Target, a DUF397 domain-containing protein from Streptomyces (possibly one domain of it): MSKPTIPDASTLNGWRKSSYSGNESGSCVEVLDNHPAGVPVRDSKSPHGPALLFPSGAWSSFVTAVKADG

Starting binder, an antibody Fv with a heavy chain (HC) and a light chain (LC): VH: QVQLVQSGAEVKKPGSSVKVSCKASGGTSRYYVVSWVRQAPGQGLEWMGGILPAFEIINYAQKFQGRVTITADESTSTAYMELSSLRSEDTAVYYCARRKKLSLSFLLLFFYRLSIWGQGTTVTVSS VL: QSALTQPASVSASPGQSITISCTGTSSDVGYLDDVSWYQQHPGKAPKLLIFDVSTRPSGVSHRFSGSKSGNTASLTISGLQAEDEADYYCSSGTSDYQGVFGTGTKVTVL

Predicted starting complex, target first:
Amino acid sequence: MSKPTIPDASTLNGWRKSSYSGNESGSCVEVLDNHPAGVPVRDSKSPHGPALLFPSGAWSSFVTAVKADG
Amino acid sequence: QVQLVQSGAEVKKPGSSVKVSCKASGGTSRYYVVSWVRQAPGQGLEWMGGILPAFEIINYAQKFQGRVTITADESTSTAYMELSSLRSEDTAVYYCARRKKLSLSFLLLFFYRLSIWGQGTTVTVSS
Amino acid sequence: QSALTQPASVSASPGQSITISCTGTSSDVGYLDDVSWYQQHPGKAPKLLIFDVSTRPSGVSHRFSGSKSGNTASLTISGLQAEDEADYYCSSGTSDYQGVFGTGTKVTVL
Repeated sequence: MSKPTIPDASTLNGWRKSSYSGNESGSCVEVLDNHPAGVPVRDSKSPHGPALLFPSGAWSSFVTAVKADG
Repeated sequence: QVQLVQSGAEVKKPGSSVKVSCKASGGTSRYYVVSWVRQAPGQGLEWMGGILPAFEIINYAQKFQGRVTITADESTSTAYMELSSLRSEDTAVYYCARRKKLSLSFLLLFFYRLSIWGQGTTVTVSS
Repeated sequence: QSALTQPASVSASPGQSITISCTGTSSDVGYLDDVSWYQQHPGKAPKLLIFDVSTRPSGVSHRFSGSKSGNTASLTISGLQAEDEADYYCSSGTSDYQGVFGTGTKVTVL
């Protein structure tokens, strides 16, 4: 996995589900607000797995693109 | 429809490197994970890694860590896979593949729901 | 390199049903519910048949169905036809987001 990652996402607190997970069934993502290095993202079905750290602000642009796709 | 068009076949000597390209046609590609899968003659499919171009987030399969480099060029909608220190065992067809639609479902699984595949690039490593 | 075990081959006559198993650890198959199945004819790229254990993409025949129980996923092909003769692969992710393909199953139509 490319940098940066958080090896065990459960070491952090305050995870919330993305405000737009889509209408699809299955796994969704959870995000951590206010992290100093960016937006940590984990799969909701892998809470002890790695979290991926997305660049600050880029996550909301991506979610907007998903909403626009439909 | 989105199509993935790969670069042509390559013949390489042991110890050299190969760089395979995968160009997406038919729209923006920056938010779609591009995944790389190879298949040696008579063998099964093997996931090598993938890239989410907009964030430059790359996930390498552990087997290839240190030998594979995956990159993308958003301006040309092209992803690249470079495999170094080639051996005869690296003789294979190399595929790029991706999802058809943007979704948050299983986003972190870069091999997930690979519905669009390139035509494959044959790489032959021989002395 | 595969951690998911499939039978090497399965054969049956036209019109019969076959089931292909795909077995891994609970973290490989049952953990993320992301099991997919691919069909591959000789010389062609793989084609996605099933994702999320049992969901068919549009355009895939209803003769293909998927299921999972414990750490084993299954692909069932009902009403076997000559064009179903191909190689079949399952795939799943680990909790560390590593992709794993099954060992592959050659289906022969007798």

Residues are numbered sequentially along each chain as shown, not by an antibody scheme. Every structure here is modelled, and every verdict on binding is a prediction drawn from a modelled interface, not a laboratory measurement.

The site on the target has three parts. One is a helical face with F62, A65, V66 and D69. Beside it lies a strand surface that mixes greasy residues (V29, V41, L52, F54) with charged R42 and D43. Around these run polar loops, including S2, E24, S25, S27 and K45. In the starting model, the long HC CDR-H3 loop covers much of the site: L102 and L107 sit on the helix, and L108 on the strands. HC F55 in CDR-H2 packs against F54, A58 and F62. The LC works at the edge, where D33 forms a salt bridge with K45 and Y97 contacts D43 and P50.

## Step 1: HC L52G and L102F

Binding is evaluated for L52G with L102F, and the pair is predicted to hurt it. The baseline stays the starting design. HC L52, in CDR-H2, packs on target F54; glycine has no side chain to do so. HC L102, in CDR-H3, packs on A65, V66 and D69 and makes a backbone H-bond to D69. F102 keeps V66 and gains F62, but the H-bond goes. Lost greasy contact at HC 52 may explain part of the drop, though the two substitutions cannot be separated.

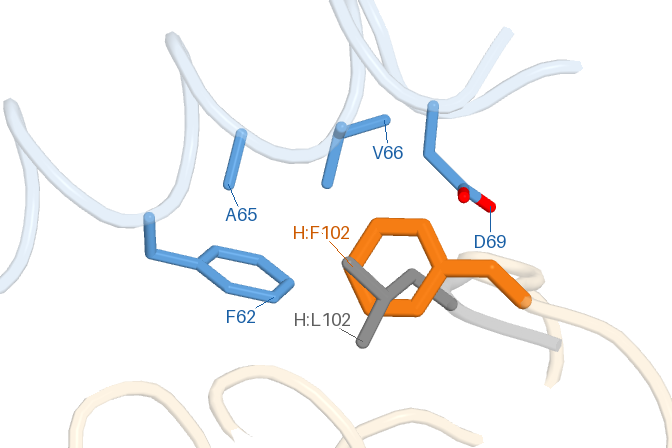
HC L102F, old side chain gray and new one orange, with target residues F62, A65, V66 and D69 in blue. The close-ups each come from a single predicted structure, whose polar contacts are dashed; only those that persist from model to model count as bonds in the text.

## Step 2: HC Y31W, L102Y and S103T

Together, Y31W, L102Y and S103T render the binder less sticky toward the target, by prediction, so the baseline is unchanged. W31, in CDR-H1, keeps the contacts of Y31 with F62 and A65 and adds S61. Y102 still covers A65, V66 and D69 and adds F62, but loses the backbone H-bond to D69. S103 gives up its H-bond to E24 when it becomes threonine. The lost polar contacts probably outweigh the extra aromatic surface.

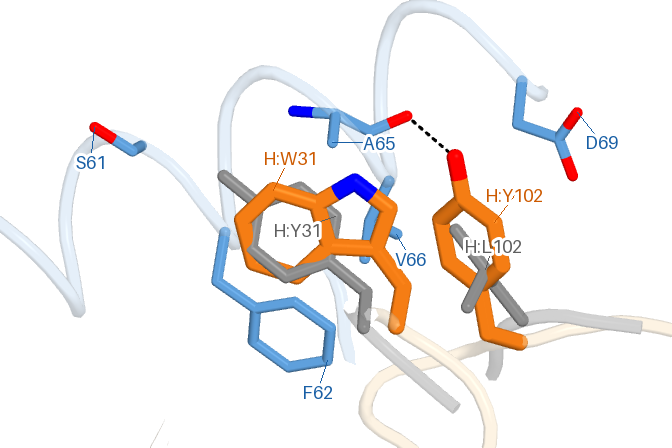
HC L102Y and Y31W with target residues S61, F62, A65, V66 and D69.

## Step 3: HC F106R and L108D

The binder bearing F106R and L108D is predicted to engage the target about as tightly as the baseline does, and the baseline is kept. Both positions are in CDR-H3. F106 packs on S27, whereas R106 ends up near K45, another positive charge. L108 packs on V41, R42, D43 and L52; D108 touches nothing steadily. Meanwhile the neighboring L107 gains V41 and R42, which may offset the loss.

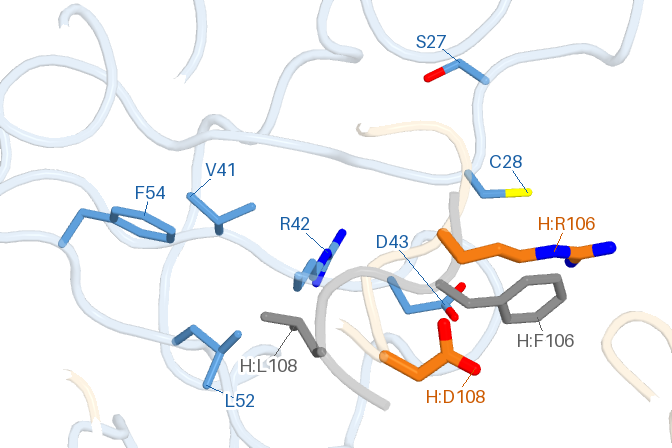
HC L108D and F106R with target residues including S27, V41, R42, D43, L52 and F54.

## Step 4: HC E56D, I58T and L107F

With E56D, I58T and L107F, the predicted affinity of the binder for the target stays about where it was, and so does the baseline. In CDR-H2, residue 56 only grazes S2 before and after, while T58 loses the backbone H-bonds that I58 makes with S2. In CDR-H3, L107 packs on W59 and F62, but F107 turns up against V41, R42, D43 and L52. The larger aromatic ring seems to suit that strand surface, perhaps balancing what is lost at S2.

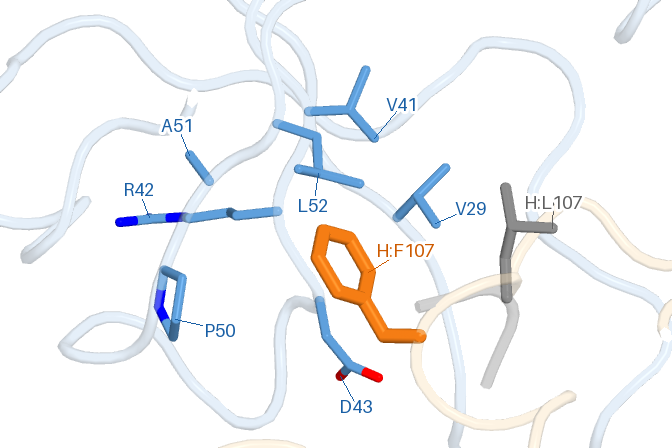
HC L107F with target residues including V29, V41, R42, D43 and L52.

## Step 5: HC I58T and L107F, LC D52F

The variant with I58T, L107F and LC D52F is predicted to show stronger binding than the baseline, and it becomes the new baseline. Two substitutions repeat from the previous step, but here T58 keeps its backbone H-bonds with S2. F107 packs on V29, R42 and D43. LC D52, in CDR-L2, hardly meets S25; F52 packs on E24 and S25. The whole pose shifts, and HC R99 gains a salt bridge with E24. Replacing an acid near E24 with a neutral ring plausibly helps, but the shift prevents a clean assignment of credit.

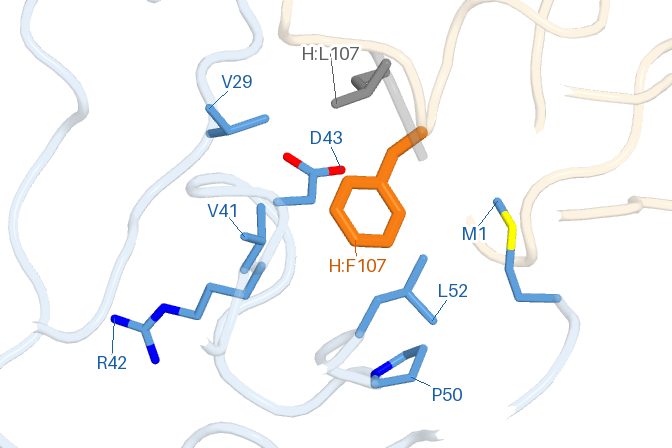
HC L107F with target residues including M1, V29, R42, D43 and L52.

## Step 6: HC I57L and S105N

Binding is evaluated for I57L with S105N, and the pair is predicted to help it. This variant is the new baseline. In CDR-H2, I57 packs on F54, while L57 reaches M1, K3 and L52. In CDR-H3, S105 has only glancing contacts; N105 H-bonds with S27 and packs on C28 and V29. The polar amide probably suits this polar loop, although the gain belongs to the pair.

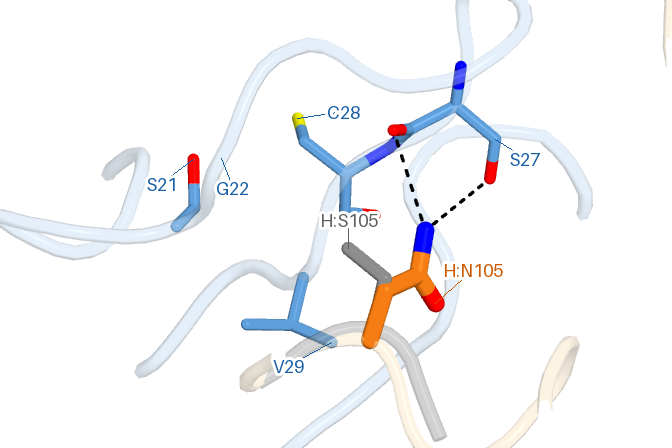
HC S105N with target residues S21, G22, S27, C28 and V29.

## Step 7: HC T58S, F106E and F107N

The trio T58S, F106E and F107N renders the binder far less sticky toward the target in the prediction, and the baseline stays. F106 packs on V41, L52, F54 and W59, and F107 on V29, V41, R42, D43 and L52. Neither E106 nor N107 holds a steady contact. S58 also loses the H-bonds T58 makes to S2. Polar side chains are likely poor substitutes for two rings on a largely greasy surface.

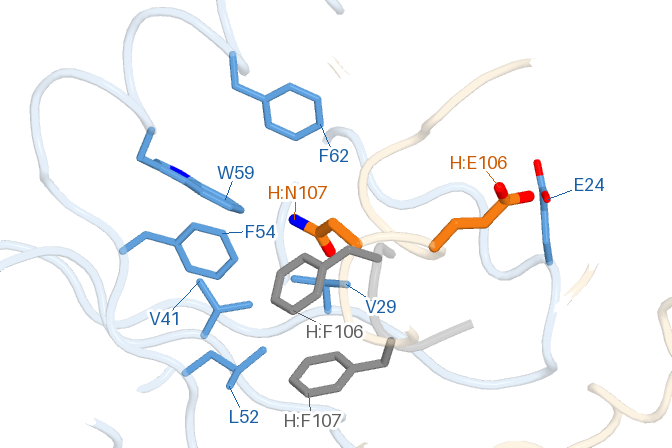
HC F106E and F107N with target residues including V29, V41, L52, F54 and W59.

## Step 8: HC Y32T, L57W and S103T

The binder bearing Y32T, L57W and S103T is predicted to engage the target less tightly than the baseline does, so nothing is carried forward. Y32, in CDR-H1, H-bonds to D69; T32 has no steady contact. W57 keeps M1, K3 and L52 and adds S2 and F54. Residue 103 has only passing contacts either way. Trading the tyrosine for a much smaller side chain may cost more than the larger ring at 57 returns.

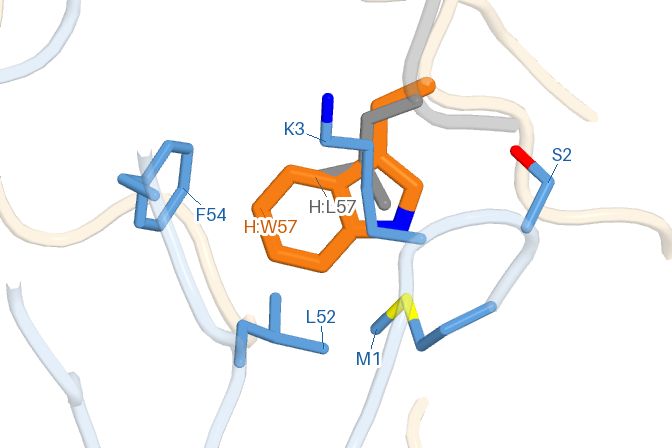
HC L57W with target residues M1, S2, K3, L52 and F54.

## Step 9: HC N105S and F106I, LC D34Y

With N105S, F106I and LC D34Y, the predicted affinity of the binder for the target rises, and this variant becomes the baseline. S105 gives up N105's contacts with S27, C28 and V29 and packs on E24. I106 keeps F54 but loses V41, L52 and W59. In CDR-L1, LC D34 barely meets S25, while the side chain of Y34 H-bonds to the backbone of S25 and S27 and also packs on S27. Tyrosine's mix of ring and hydroxyl probably suits this loop and may pay for the HC losses.

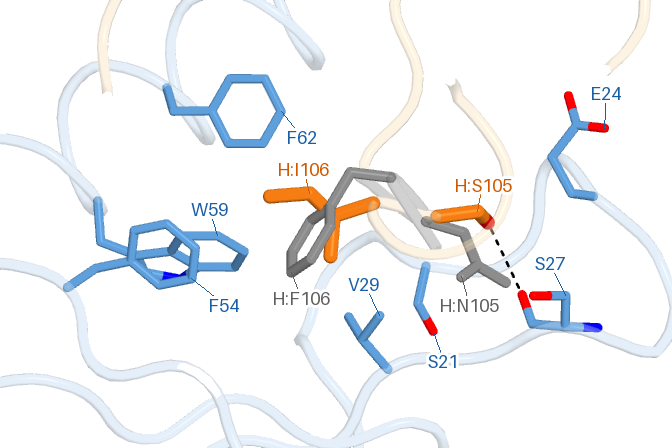
HC F106I and N105S with target residues including E24, S27, V29, F54 and W59.

## Step 10: HC L108F and F110Y, LC F52Y

The variant with L108F, F110Y and LC F52Y is expected to show binding about on par with the baseline, which is retained. HC residue 108 now only grazes the target, near S27 as leucine and near D43 as phenylalanine. HC F110 packs on M1; Y110 does not. LC Y52 still packs on S25, as F52 does. Keeping the aromatic ring at LC 52 may be enough to hold that contact.

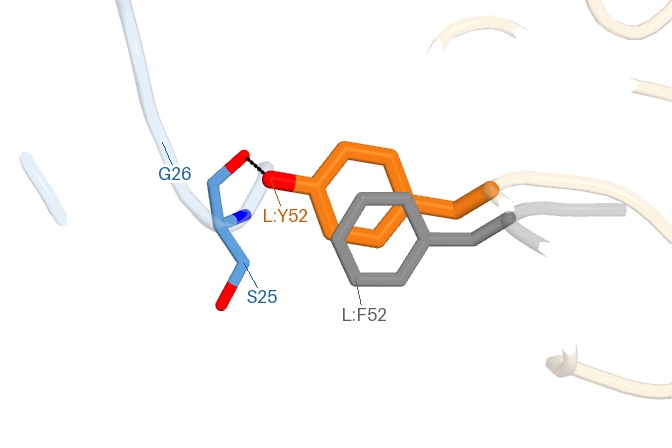
LC F52Y with target residues S25 and G26.

## Step 11: HC K101R and L102D, LC L32Y

Binding is evaluated for K101R, L102D and LC L32Y, and the set is predicted to hurt it. The baseline stands. R101 brushes D69 and G70 just as K101 does. D102 keeps the backbone H-bond to D69 but packs only on V66, losing A65 and D69. LC Y32 gains an H-bond to D43 and packs on K45. An acid at HC 102, near the acidic D69, is the likeliest problem.

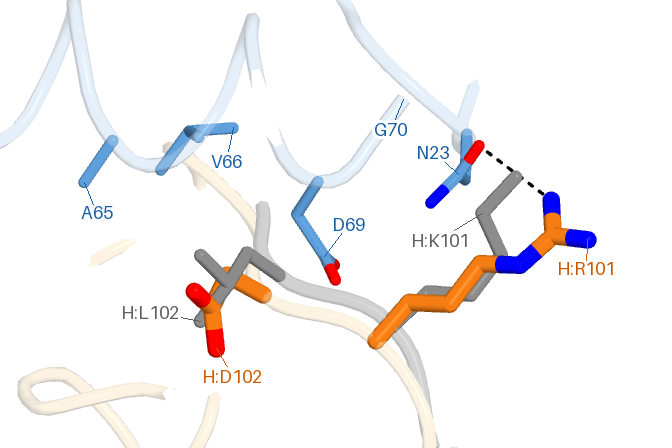
HC L102D and K101R with target residues N23, A65, V66, D69 and G70.

## Step 12: HC L108G and Y112H, LC F52D

Together, L108G, Y112H and LC F52D render the binder less sticky toward the target, by prediction, and the baseline remains. HC L108 and Y112 have only slight contacts with S27 and E24, and their replacements have none. LC F52 packs on S25; D52 does not. The pose shifts too. Removing the ring at LC 52 and restoring an acid near E24 is a plausible cause, but not an isolated one.

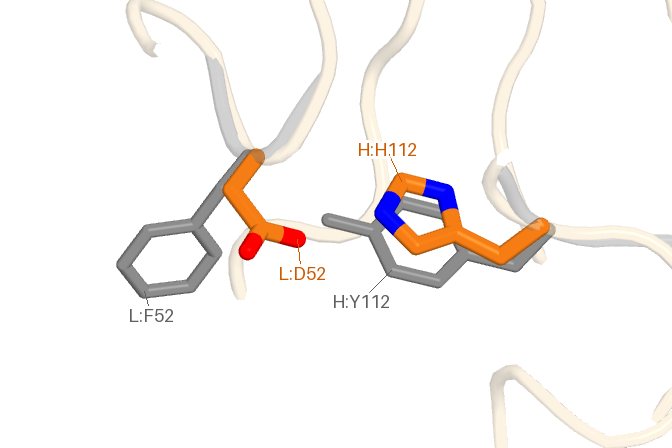
LC F52D and HC Y112H, with the old binder laid onto the new pose and no target residue close enough to be drawn.

## Step 13: HC L102Y and F107V

The binder bearing L102Y and F107V is predicted to engage the target far less tightly than the baseline does, so the baseline is kept. Y102 still packs on A65, V66 and D69 but loses its backbone H-bond to D69. F107 spans M1, V29, V41, R42, D43 and L52, whereas V107 reaches only D43. Valine is probably too small to cover this surface. The pose also shifts, so the blame may be shared.

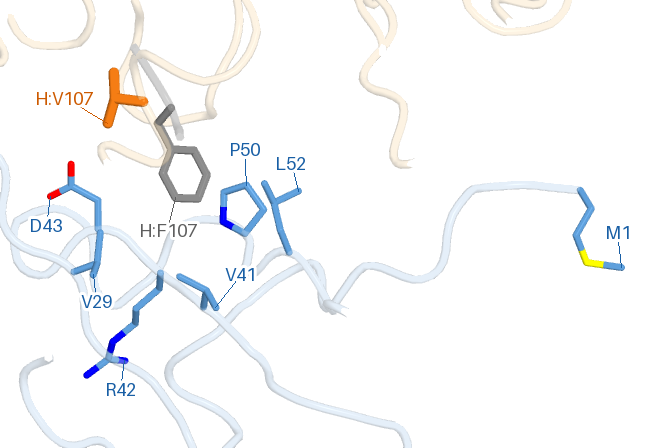
HC F107V with target residues including V29, V41, R42, D43 and L52.

## Step 14: HC R99P and L102E

With R99P and L102E, the predicted affinity of the binder for the target falls by a large margin, and the baseline does not move. R99, in CDR-H3, forms a salt bridge with E24, which uncharged proline cannot make. L102's packing on A65, V66 and D69 and its backbone H-bond vanish, and E102 only skims E24. Losing a positive charge and adding a negative one near E24 likely works against binding.

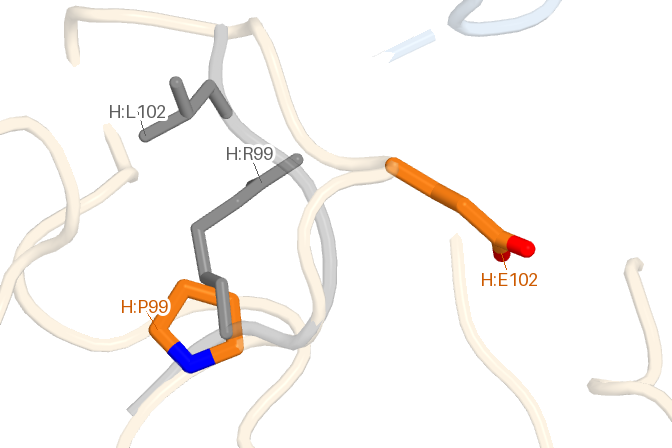
HC L102E and R99P, with the old binder laid onto the new pose and no target residue close enough to be drawn.

## Step 15: HC F55R, L104N and F107L

The variant with F55R, L104N and F107L is predicted to show far weaker binding than the baseline, which stays in place. F55 packs on F54, A58, W59 and F62; L104 on Y20, F62, V63 and V66; F107 on the strand surface. The model of the new complex is too uncertain for its contacts to be read. Putting charge and polarity into greasy contacts is a likely cause, but the three effects cannot be divided.

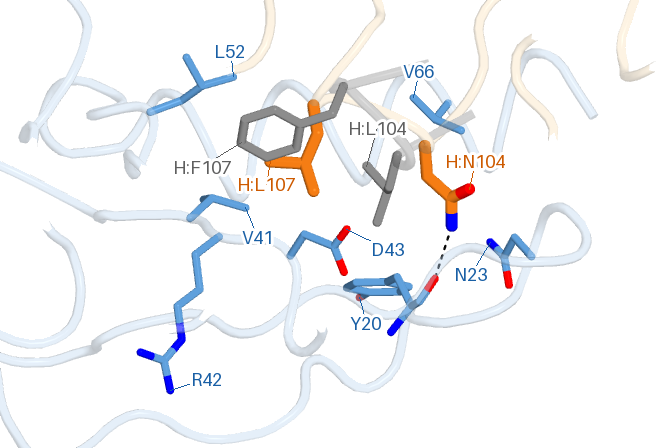
HC L104N and F107L with target residues including Y20, V41, R42, L52 and V66.

## Step 16: HC F55L, E56S and K101N

Binding is evaluated for F55L, E56S and K101N, and the set is predicted to neither help nor hurt it appreciably. The baseline is unchanged. L55 keeps all four of F55's packing partners and adds a backbone H-bond to K3. S56 keeps the backbone H-bond to S2, and residue 101 remains marginal. HC Y32 loses its H-bond to D69. Leucine is greasy like phenylalanine, which probably lets it hold the same patch.

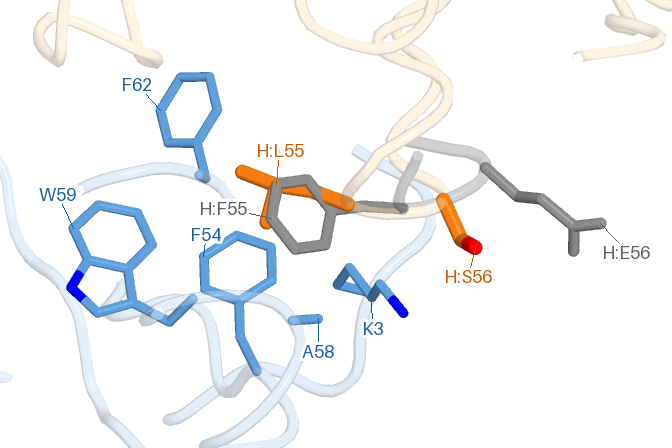
HC F55L and E56S with target residues K3, F54, A58, W59 and F62.

## The final design

The overall best is the variant from step 9, predicted to bind far better than the start, with moderate confidence in its interface. It differs by HC I57L, I58T, F106I and L107F and LC D34Y and D52F; HC 105 is serine again.

Final binder, HC and LC: VH: QVQLVQSGAEVKKPGSSVKVSCKASGGTSRYYVVSWVRQAPGQGLEWMGGILPAFELTNYAQKFQGRVTITADESTSTAYMELSSLRSEDTAVYYCARRKKLSLSIFLLFFYRLSIWGQGTTVTVSS VL: QSALTQPASVSASPGQSITISCTGTSSDVGYLDYVSWYQQHPGKAPKLLIFFVSTRPSGVSHRFSGSKSGNTASLTISGLQAEDEADYYCSSGTSDYQGVFGTGTKVTVL

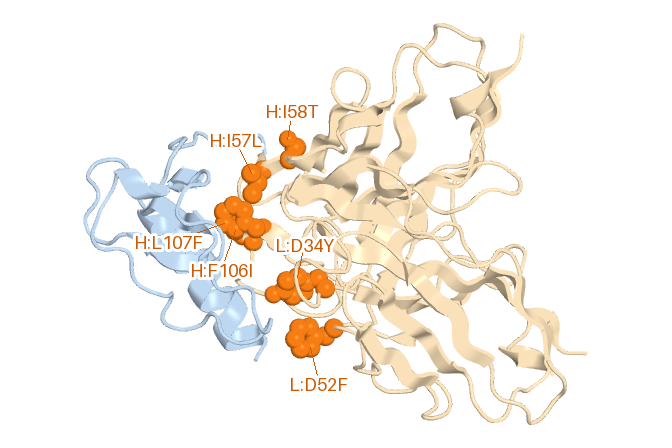
The whole final complex, target pale blue and binder pale orange, with side chains that differ from the start as orange spheres.

## What this target wants from a binder

The predictions favor a greasy core with polar contacts at its rim. At HC 107, phenylalanine spans the strand surface from V29 to L52, and every variant that replaces it with asparagine, valine or leucine is predicted to be far worse, always alongside other substitutions. HC 102 favors leucine against A65 and V66: phenylalanine, tyrosine, aspartate and glutamate all appear only in variants predicted to be weaker, again in company. HC 55 accepts phenylalanine or leucine, while arginine there belongs to a trio predicted to be far worse, as does asparagine at HC 104.

Around the rim, HC R99 pairs with E24, HC Y32 can H-bond to D69, and HC T58 H-bonds to S2. On the LC, an aromatic residue at 52 and tyrosine at 34 suit the S25 to S27 loop. HC 108 seems to matter less once F107 covers the strands. The main things to avoid are acids near E24 and D69, and polar or undersized side chains where the greasy surface needs covering. Since every step combines substitutions, these are preferences to test one at a time.